Side-chain swaps in a minibinder against TusC

An exposed phenylalanine on a helix marks the binding site on TusC, a sulfurtransferase complex subunit from Gammaproteobacteria. The binder is a 64-residue miniprotein with three helices. Nothing here has been measured: the structures and all effects on binding are a model's predictions.

Target sequence: MDNQTQTKKQSISLIARRAPYGSGAARQTLDIAFAAAVFERPLNYIFLGDGVYQLLSKQAPEAIKNKPHGAALETLELYGIDEVYVHRNSLLQRALSEDELVCKVTLIDDCTLKELVAESIHVINL

Starting binder: SPEAVRTVREALDRLFERIERRYPGYFREPSYRGRAEEALRRRRDVLENADYWYRALLRLAAAQ

Structure prediction before any mutation:
């Protein structure tokens, strides 16, 4: 009866694959996450491939206006989105580390990724 | 569209009521000012783009 059990059965897995610039995909993924919060749908927000670049902190003054997306991601906890996952190999392949990310995440391997997706009621892959 | 604005505004009102219940006083607490301002700015931006957001909400509702 706890929240964890109910969350797993009702969760949506949202897979963010695209870099934060040049396309609307990163914004669409964040919009869906926000909508999930509105409808109180448990969400696994999964960053994979080039999607990991959406989480980079570029808080230097000259870069701030080019990355409003990062600031929006910092508010995920406020919206009740606590399940933020980053594919470990995607970071490693891009020579990135967890310390470079704008928010606290849970690193996952391929096995955990498959489990999260398999337990989700829906998977949205952008 | 007026329907999109109404629907999105109502959804945002419900979300922000939940934030207030979970984090009482969040939008008044000085230590959270930056994040609170970002959340309110996002609310405003969403309302300004209500048609786009209306489609996002419908897409998620259909994902059952």
């Amino acid at each position: 009866m706890d929240n964890q059990t109910q969350t797993k059965k009702q969760s949506i897995s949202l897979i963010a694959r695209r870099a934060p610039y040049g396309s609307g995909a990163a914004r669409q993924t964040l919009d869906i996450a926000f909508a999930a919060a509105v409808f109180e749908r448990p969400l696994n927000y999964i960053f994979l491939g080039d999607g990991v670049y959406q989480l980079l902190s570029k808080q230097a003054p000259e870069a701030i206006k080019n990355k409003p997306h990062g600031a929006a991601l910092e508010t995920l906890e406020l919206y009740g989105i606590d399940e933020v996952y980053v594919h470990r190999n995607s970071l490693l392949q891009r020579a990135l580390s967890e310390d470079e990310l704008v928010c606290k995440v849970t690193l996952i391997d391929d096995c955990t990724l498959k489990e999260l997706v398999a337990e989700s009621i829906h998977v949205i892959n952008l | 569209s007026p329907e999109a604005v109404r629907t999105v505004r109502e959804a945002l009102d419900r979300l922000f009521e939940r934030i207030e219940r979970r984090y009482p006083g969040y939008f008044r607490e000085p230590s959270y000012r930056g994040r609170a301002e970002e959340a309110l700015r996002r609310r405003r931006d969403v309302l300004e783009n209500a048609d786009y957001w209306y489609r996002a909400l419908l897409r998620l509702a259909a994902a059952q």

That phenylalanine, Phe34, forms a largely nonpolar patch with the target's Ala35, Val38, Leu78 and Tyr79, bordered by acidic Asp31, Glu40 and Asp82. Each mutant is made from, and compared with, the running best, initially the starting binder.

1. Gln64His changes the binder's last residue, whose backbone hydrogen-bonds to target His122. Predicted affinity is about the same, and the swap is set aside. The histidine only grazes target Arg41 and Ile121, suggesting that this terminus contributes little.

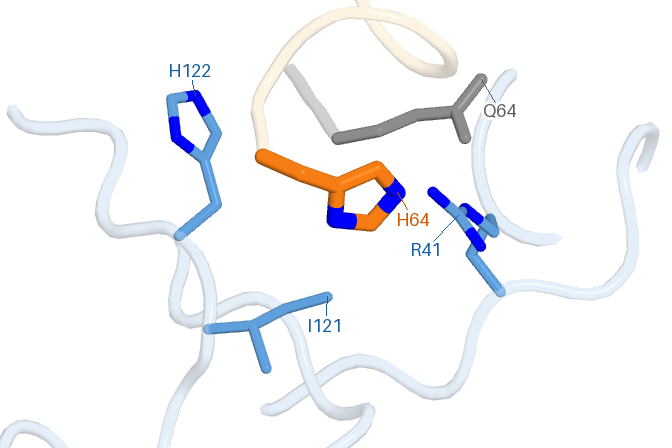
Gln64His beside target Arg41, Ile121 and His122, with the old side chain gray, the new one orange and target residues blue. Here and below, any dashes link polar atoms that lie close in one sampled model; a bond that most other predictions lack is treated as absent in the text.

2. Arg42Phe replaces a helix 2 arginine that forms a salt bridge with target Asp31 and lies against Phe34 and Tyr79. The mutant is predicted to bind far more tightly and becomes the running best. The ring keeps both aromatic neighbors and adds target Val38, probably suiting this nonpolar patch well enough to outweigh the lost salt bridge.

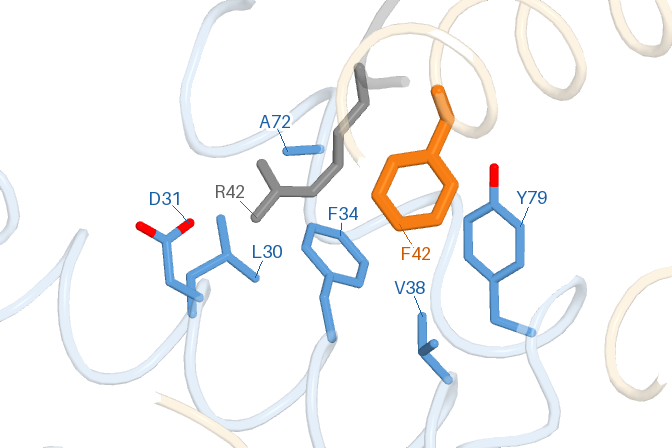
Arg42Phe with target Asp31, Phe34, Val38 and Tyr79.

3. Phe42Ile exchanges that ring, nestled among target Phe34, Val38 and Tyr79, for a branched aliphatic group. The swap is predicted to impair binding, so Phe42 stays. Isoleucine reaches target Ala72 and Thr75 but loses Val38, and despite gains elsewhere, binder Arg18 and Ile19 also lose contacts. The smaller side chain may span the patch less well.

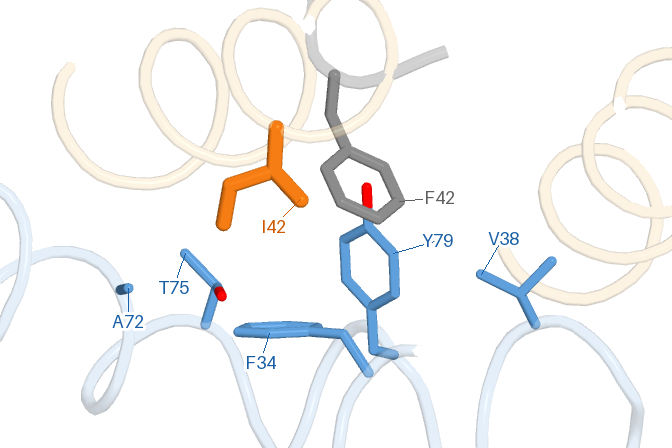
Phe42Ile with target Phe34, Val38, Ala72, Thr75 and Tyr79.

4. Ala56Leu enlarges a helix 3 residue that just brushes target Ala35. Predicted affinity is higher, and the swap is carried forward. Leucine rests against both Asp31 and Ala35 of the target, likely filling space that alanine leaves empty.

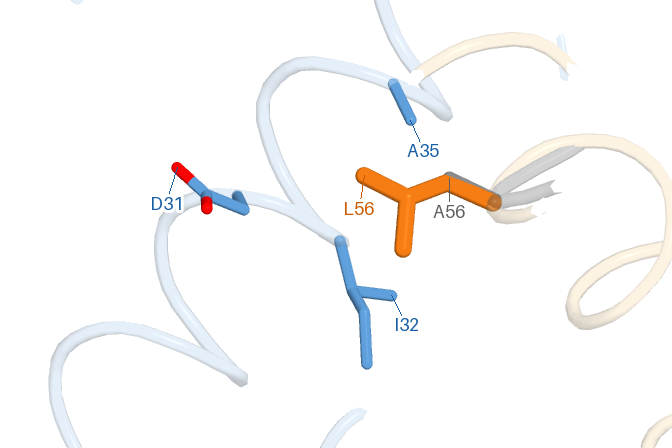
Ala56Leu near target Asp31, Ile32 and Ala35.

5. Ala63Asn alters the end of helix 3, where alanine touches target His122 and hydrogen-bonds to it through the backbone. The swap is predicted to be harmless but is not kept. Asparagine retains the contact without the hydrogen bond, which therefore seems dispensable.

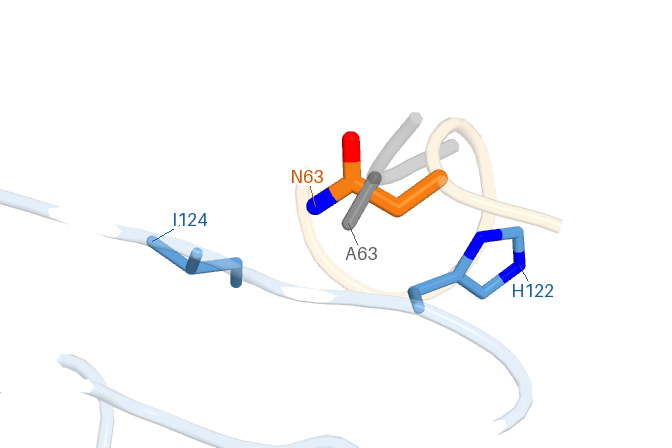
Ala63Asn beside target His122 and Ile124.

6. Leu57Gly removes a helix 3 side chain lying on target Phe39, while Gln64Ala shortens one that now skims target His122. Together they are predicted to improve binding, and both enter the running best. Gly57 scarcely meets Phe39, and Ala64 only brushes target Arg41 and Ile121. These contacts do not explain the gain, and neither swap can be credited alone.

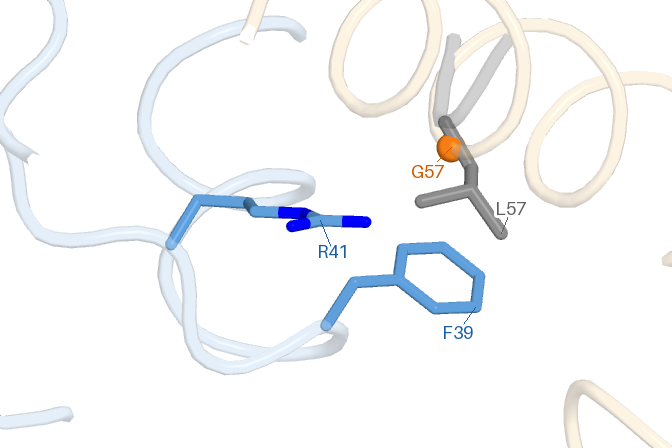
Leu57Gly with target Phe39 and Arg41.

7. Leu56Phe puts a ring in place of the leucine touching target Asp31 and Ala35. This mutant is predicted to bind more weakly, and Leu56 remains. Phenylalanine keeps both contacts and adds target Ile32, but may be too bulky or rigid to sit comfortably against this helix.

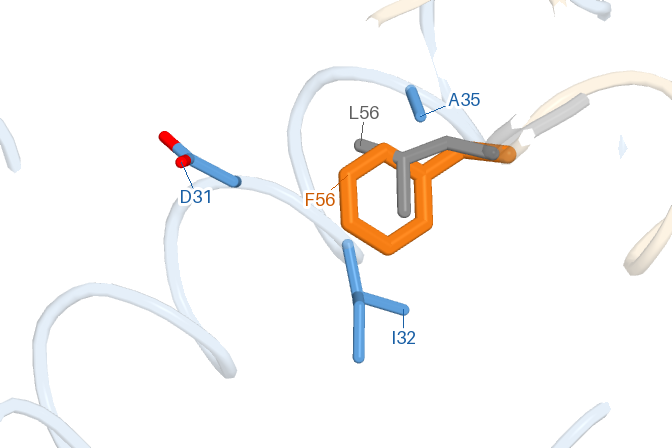
Leu56Phe near target Asp31, Ile32 and Ala35.

8. Leu12Phe and Tyr23Trp enlarge a helix 1 residue on target Val38 and a loop residue on target Leu78. Predicted affinity is lower, and both are dropped. Each keeps its partner and Trp23 adds target Glu77, but binder Phe42 loses Val38. Crowding by Phe12 is plausible, although the pair does not isolate it.

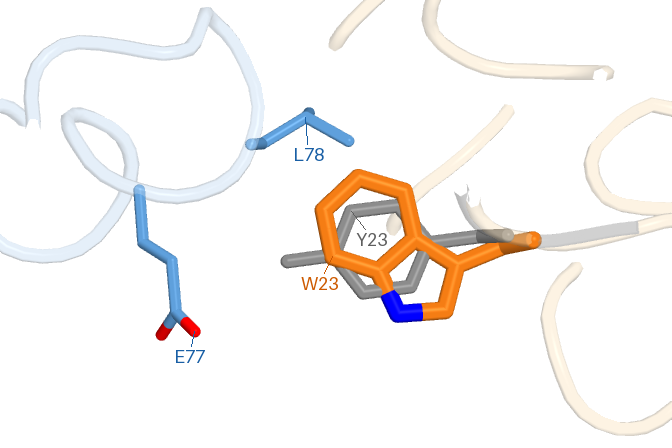
Tyr23Trp beside target Glu77 and Leu78.

9. Tyr23Glu and Tyr52Arg replace two tyrosines, the first on target Leu78 and the second, in helix 3, touching and hydrogen-bonding to target Asp31. The pair is predicted to be harmful and is discarded. Glu23 still meets Leu78 and Arg52 forms a salt bridge with Asp31, but binder Leu15 and Leu56 part from target Val38 and Asp31, respectively. The charge pairing apparently cannot repay the lost packing.

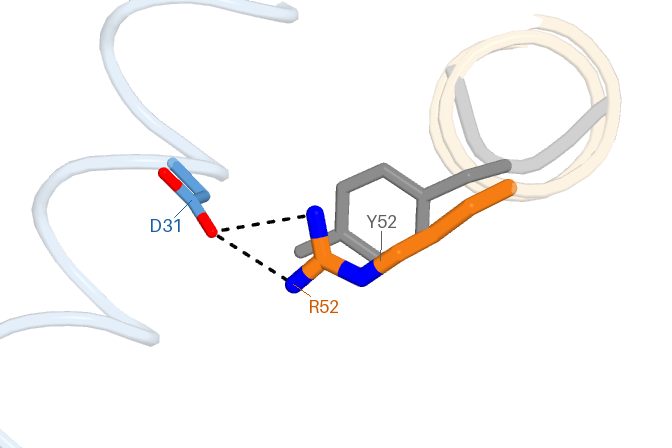
Tyr52Arg with target Asp31.

10. Trp53Leu shrinks the helix 3 residue that covers target Asp31, Phe34 and Ala35. Predicted affinity is far lower, so Trp53 is retained. The model cannot place this mutant reliably on the target, suggesting that the broad indole ring anchors the interface.

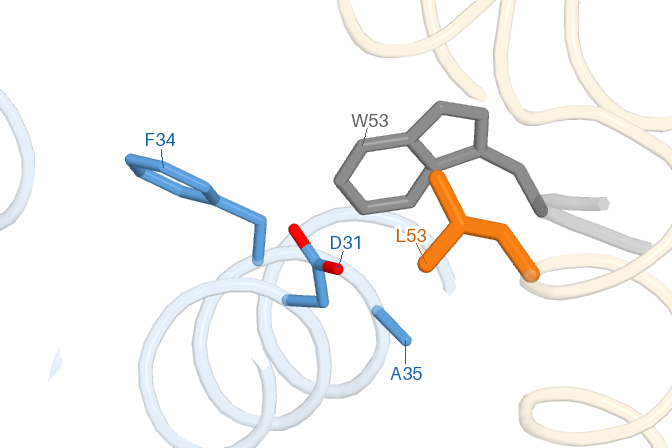
Trp53Leu with target Asp31, Phe34 and Ala35.

11. Ala61Lys adds a positive charge to helix 3, where alanine lightly touches target Arg41. Predicted binding is essentially unchanged, and the running best stands. The lysine finds no lasting partner on the target and probably faces solvent.

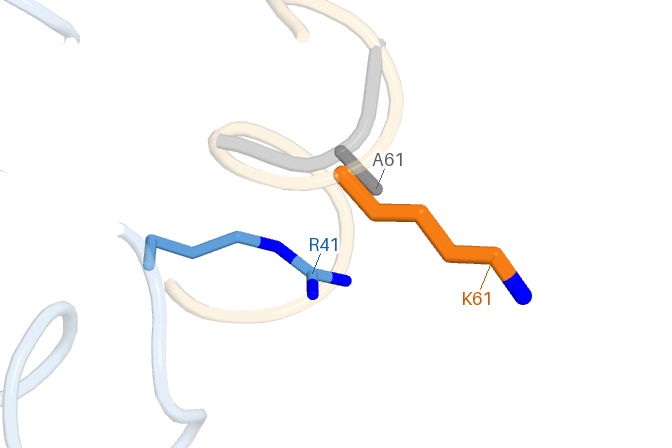
Ala61Lys near target Arg41.

12. Leu12Tyr introduces a phenol where leucine contacts target Val38. The swap is predicted to impair binding and is not adopted. Tyrosine keeps Val38 and gains packing and a hydrogen bond with target Tyr79, yet binder Phe42 again loses Val38. As in mutant 8, a ring at position 12 may compete with Phe42 for room.

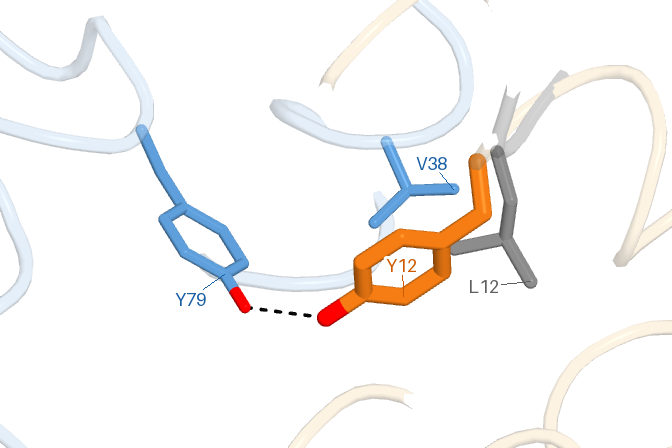
Leu12Tyr with target Val38 and Tyr79.

13. Ile19Phe changes a helix 1 residue set against target Leu78 and Tyr79. The mutant is predicted to bind more weakly, leaving Ile19 in place. The ring holds only Leu78, which binder Arg35 now also touches, and binder Arg22 loses a salt bridge to target Glu77. The extra bulk may shift this end of the helix.

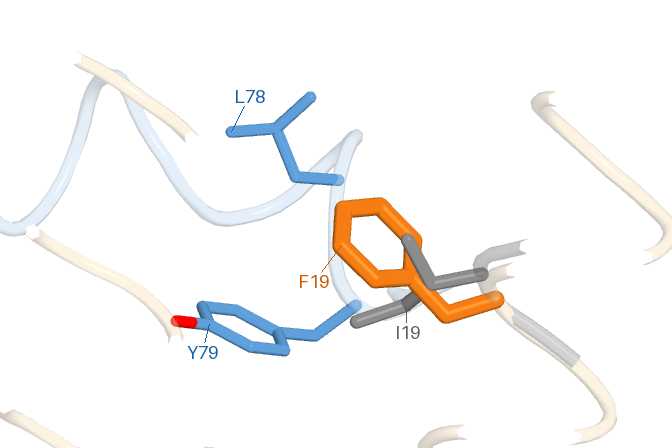
Ile19Phe beside target Leu78 and Tyr79.

14. Arg18Tyr replaces a helix 1 arginine that pairs with target Glu40 and hydrogen-bonds to the Ala37 backbone, while Tyr52Asp replaces the tyrosine bonded to target Asp31. The combination is predicted to be very harmful, and neither swap is kept. Tyr18 meets target Gly80 instead, Asp52 has no stable contact, and binder Arg22 and Leu56 also lose interactions. Lost polar bonds and repulsion between Asp52 and Asp31 could both contribute.

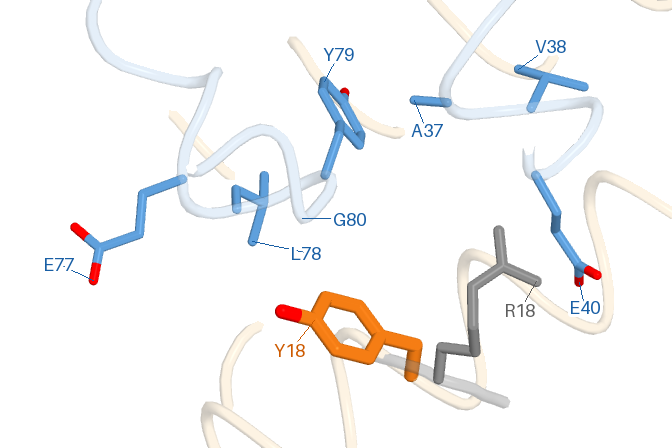
Arg18Tyr with target Ala37, Glu40, Gly80 and nearby residues.

15. Thr7Val removes a hydroxyl from a helix 1 residue that grazes target Phe39. The swap is predicted to be neutral and is left out. Valine makes the same faint contact, as expected of a similarly shaped residue at the rim.

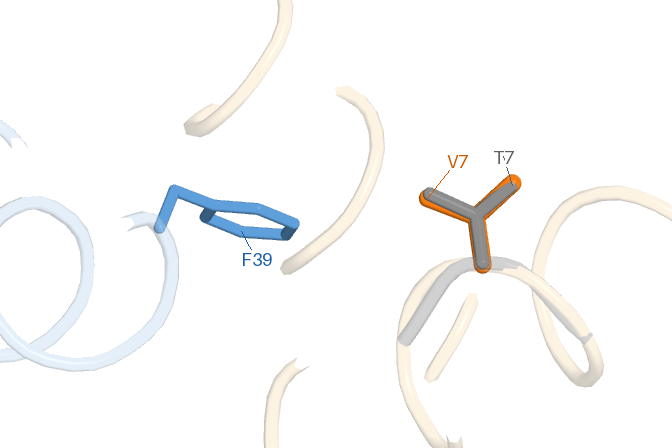
Thr7Val near target Phe39.

16. Leu15Phe enlarges a helix 1 residue on target Val38 and Tyr79, and Ala39Gly trims a helix 2 residue just reaching target Leu78 and Tyr79. Predicted affinity hardly moves, so the running best is unchanged. Phe15 adds target Ala37, while Gly39 only skims Tyr79. Binder Ala11 loses target Val38 and binder Arg22 loses target Glu77, so gains and losses may cancel.

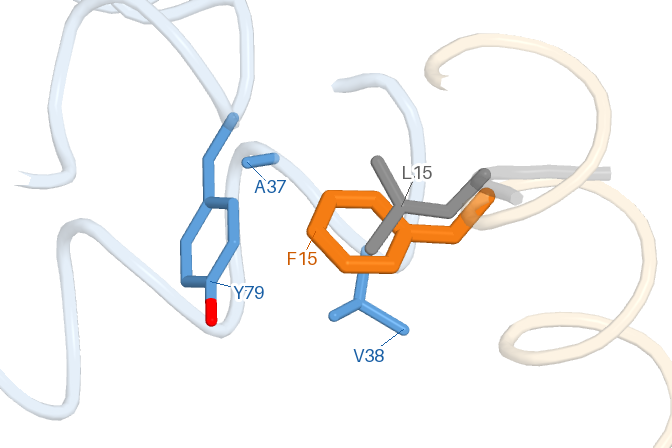
Leu15Phe with target Ala37, Val38 and Tyr79.

17. Ala39Gly alone removes the methyl group near target Leu78 and Tyr79. It is predicted to impair binding, and Ala39 stays. Glycine keeps only a slight touch on Tyr79 and may destabilize the helix. By comparison, Phe15 appears to offset this cost in mutant 16.

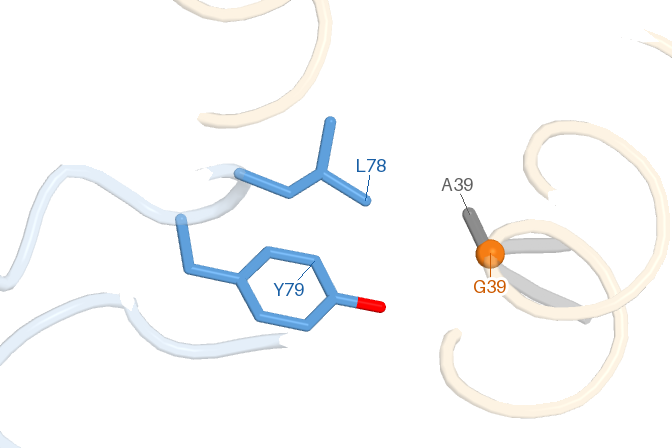
Ala39Gly beside target Leu78 and Tyr79.

18. Ala11Gly removes a helix 1 methyl group resting on target Val38 and Phe39. The swap is predicted to be harmless, though it is not carried forward. Glycine hardly reaches Val38, suggesting that this peripheral packing matters little.

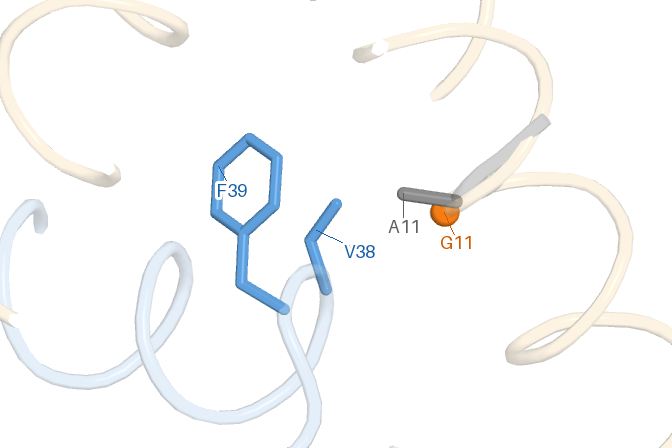
Ala11Gly with target Val38 and Phe39.

The best design overall is mutant 6, which carries Arg42Phe, Ala56Leu, Leu57Gly and Gln64Ala. It has a confidently modelled interface and is predicted to bind far more tightly than the start.

Final binder: SPEAVRTVREALDRLFERIERRYPGYFREPSYRGRAEEALRFRRDVLENADYWYRLGLRLAAAA

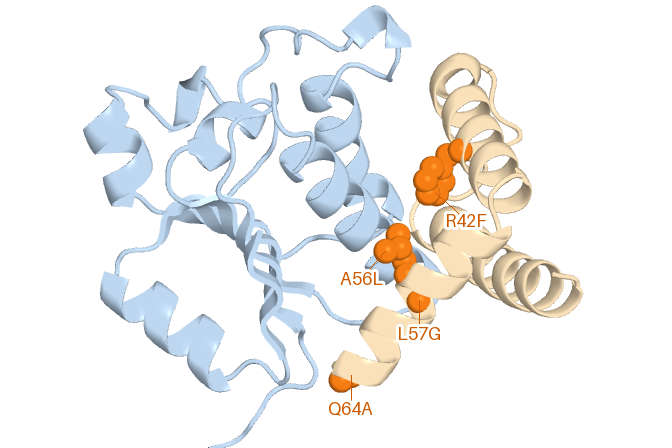
The final complex, with the target pale blue, the binder pale orange and side chains that differ from the start as orange spheres.

The predictions favor a binder that covers the target's Phe34, Ala35, Val38 and Tyr79 with aromatic Phe42 and Trp53, flanked by aliphatic Leu12, Ile19 and Leu56. Around this core they favor partners for the acidic border: Arg18 for target Glu40 and Tyr52 for target Asp31, although both are varied only in double mutants. Binder Arg22, never varied, pairs with target Glu77 and Asp82. Gly57 and Ala64 are favored as a pair, while binder positions 7, 11, 61 and 63 tolerate the swaps tried.

The predictions disfavor smaller aliphatic residues at binder positions 42 and 53, arginine at 42, rings at 12, 19 and 56, and glycine alone at 39. On this surface, an added contact appears to be worth little if it disturbs the packing of its neighbors.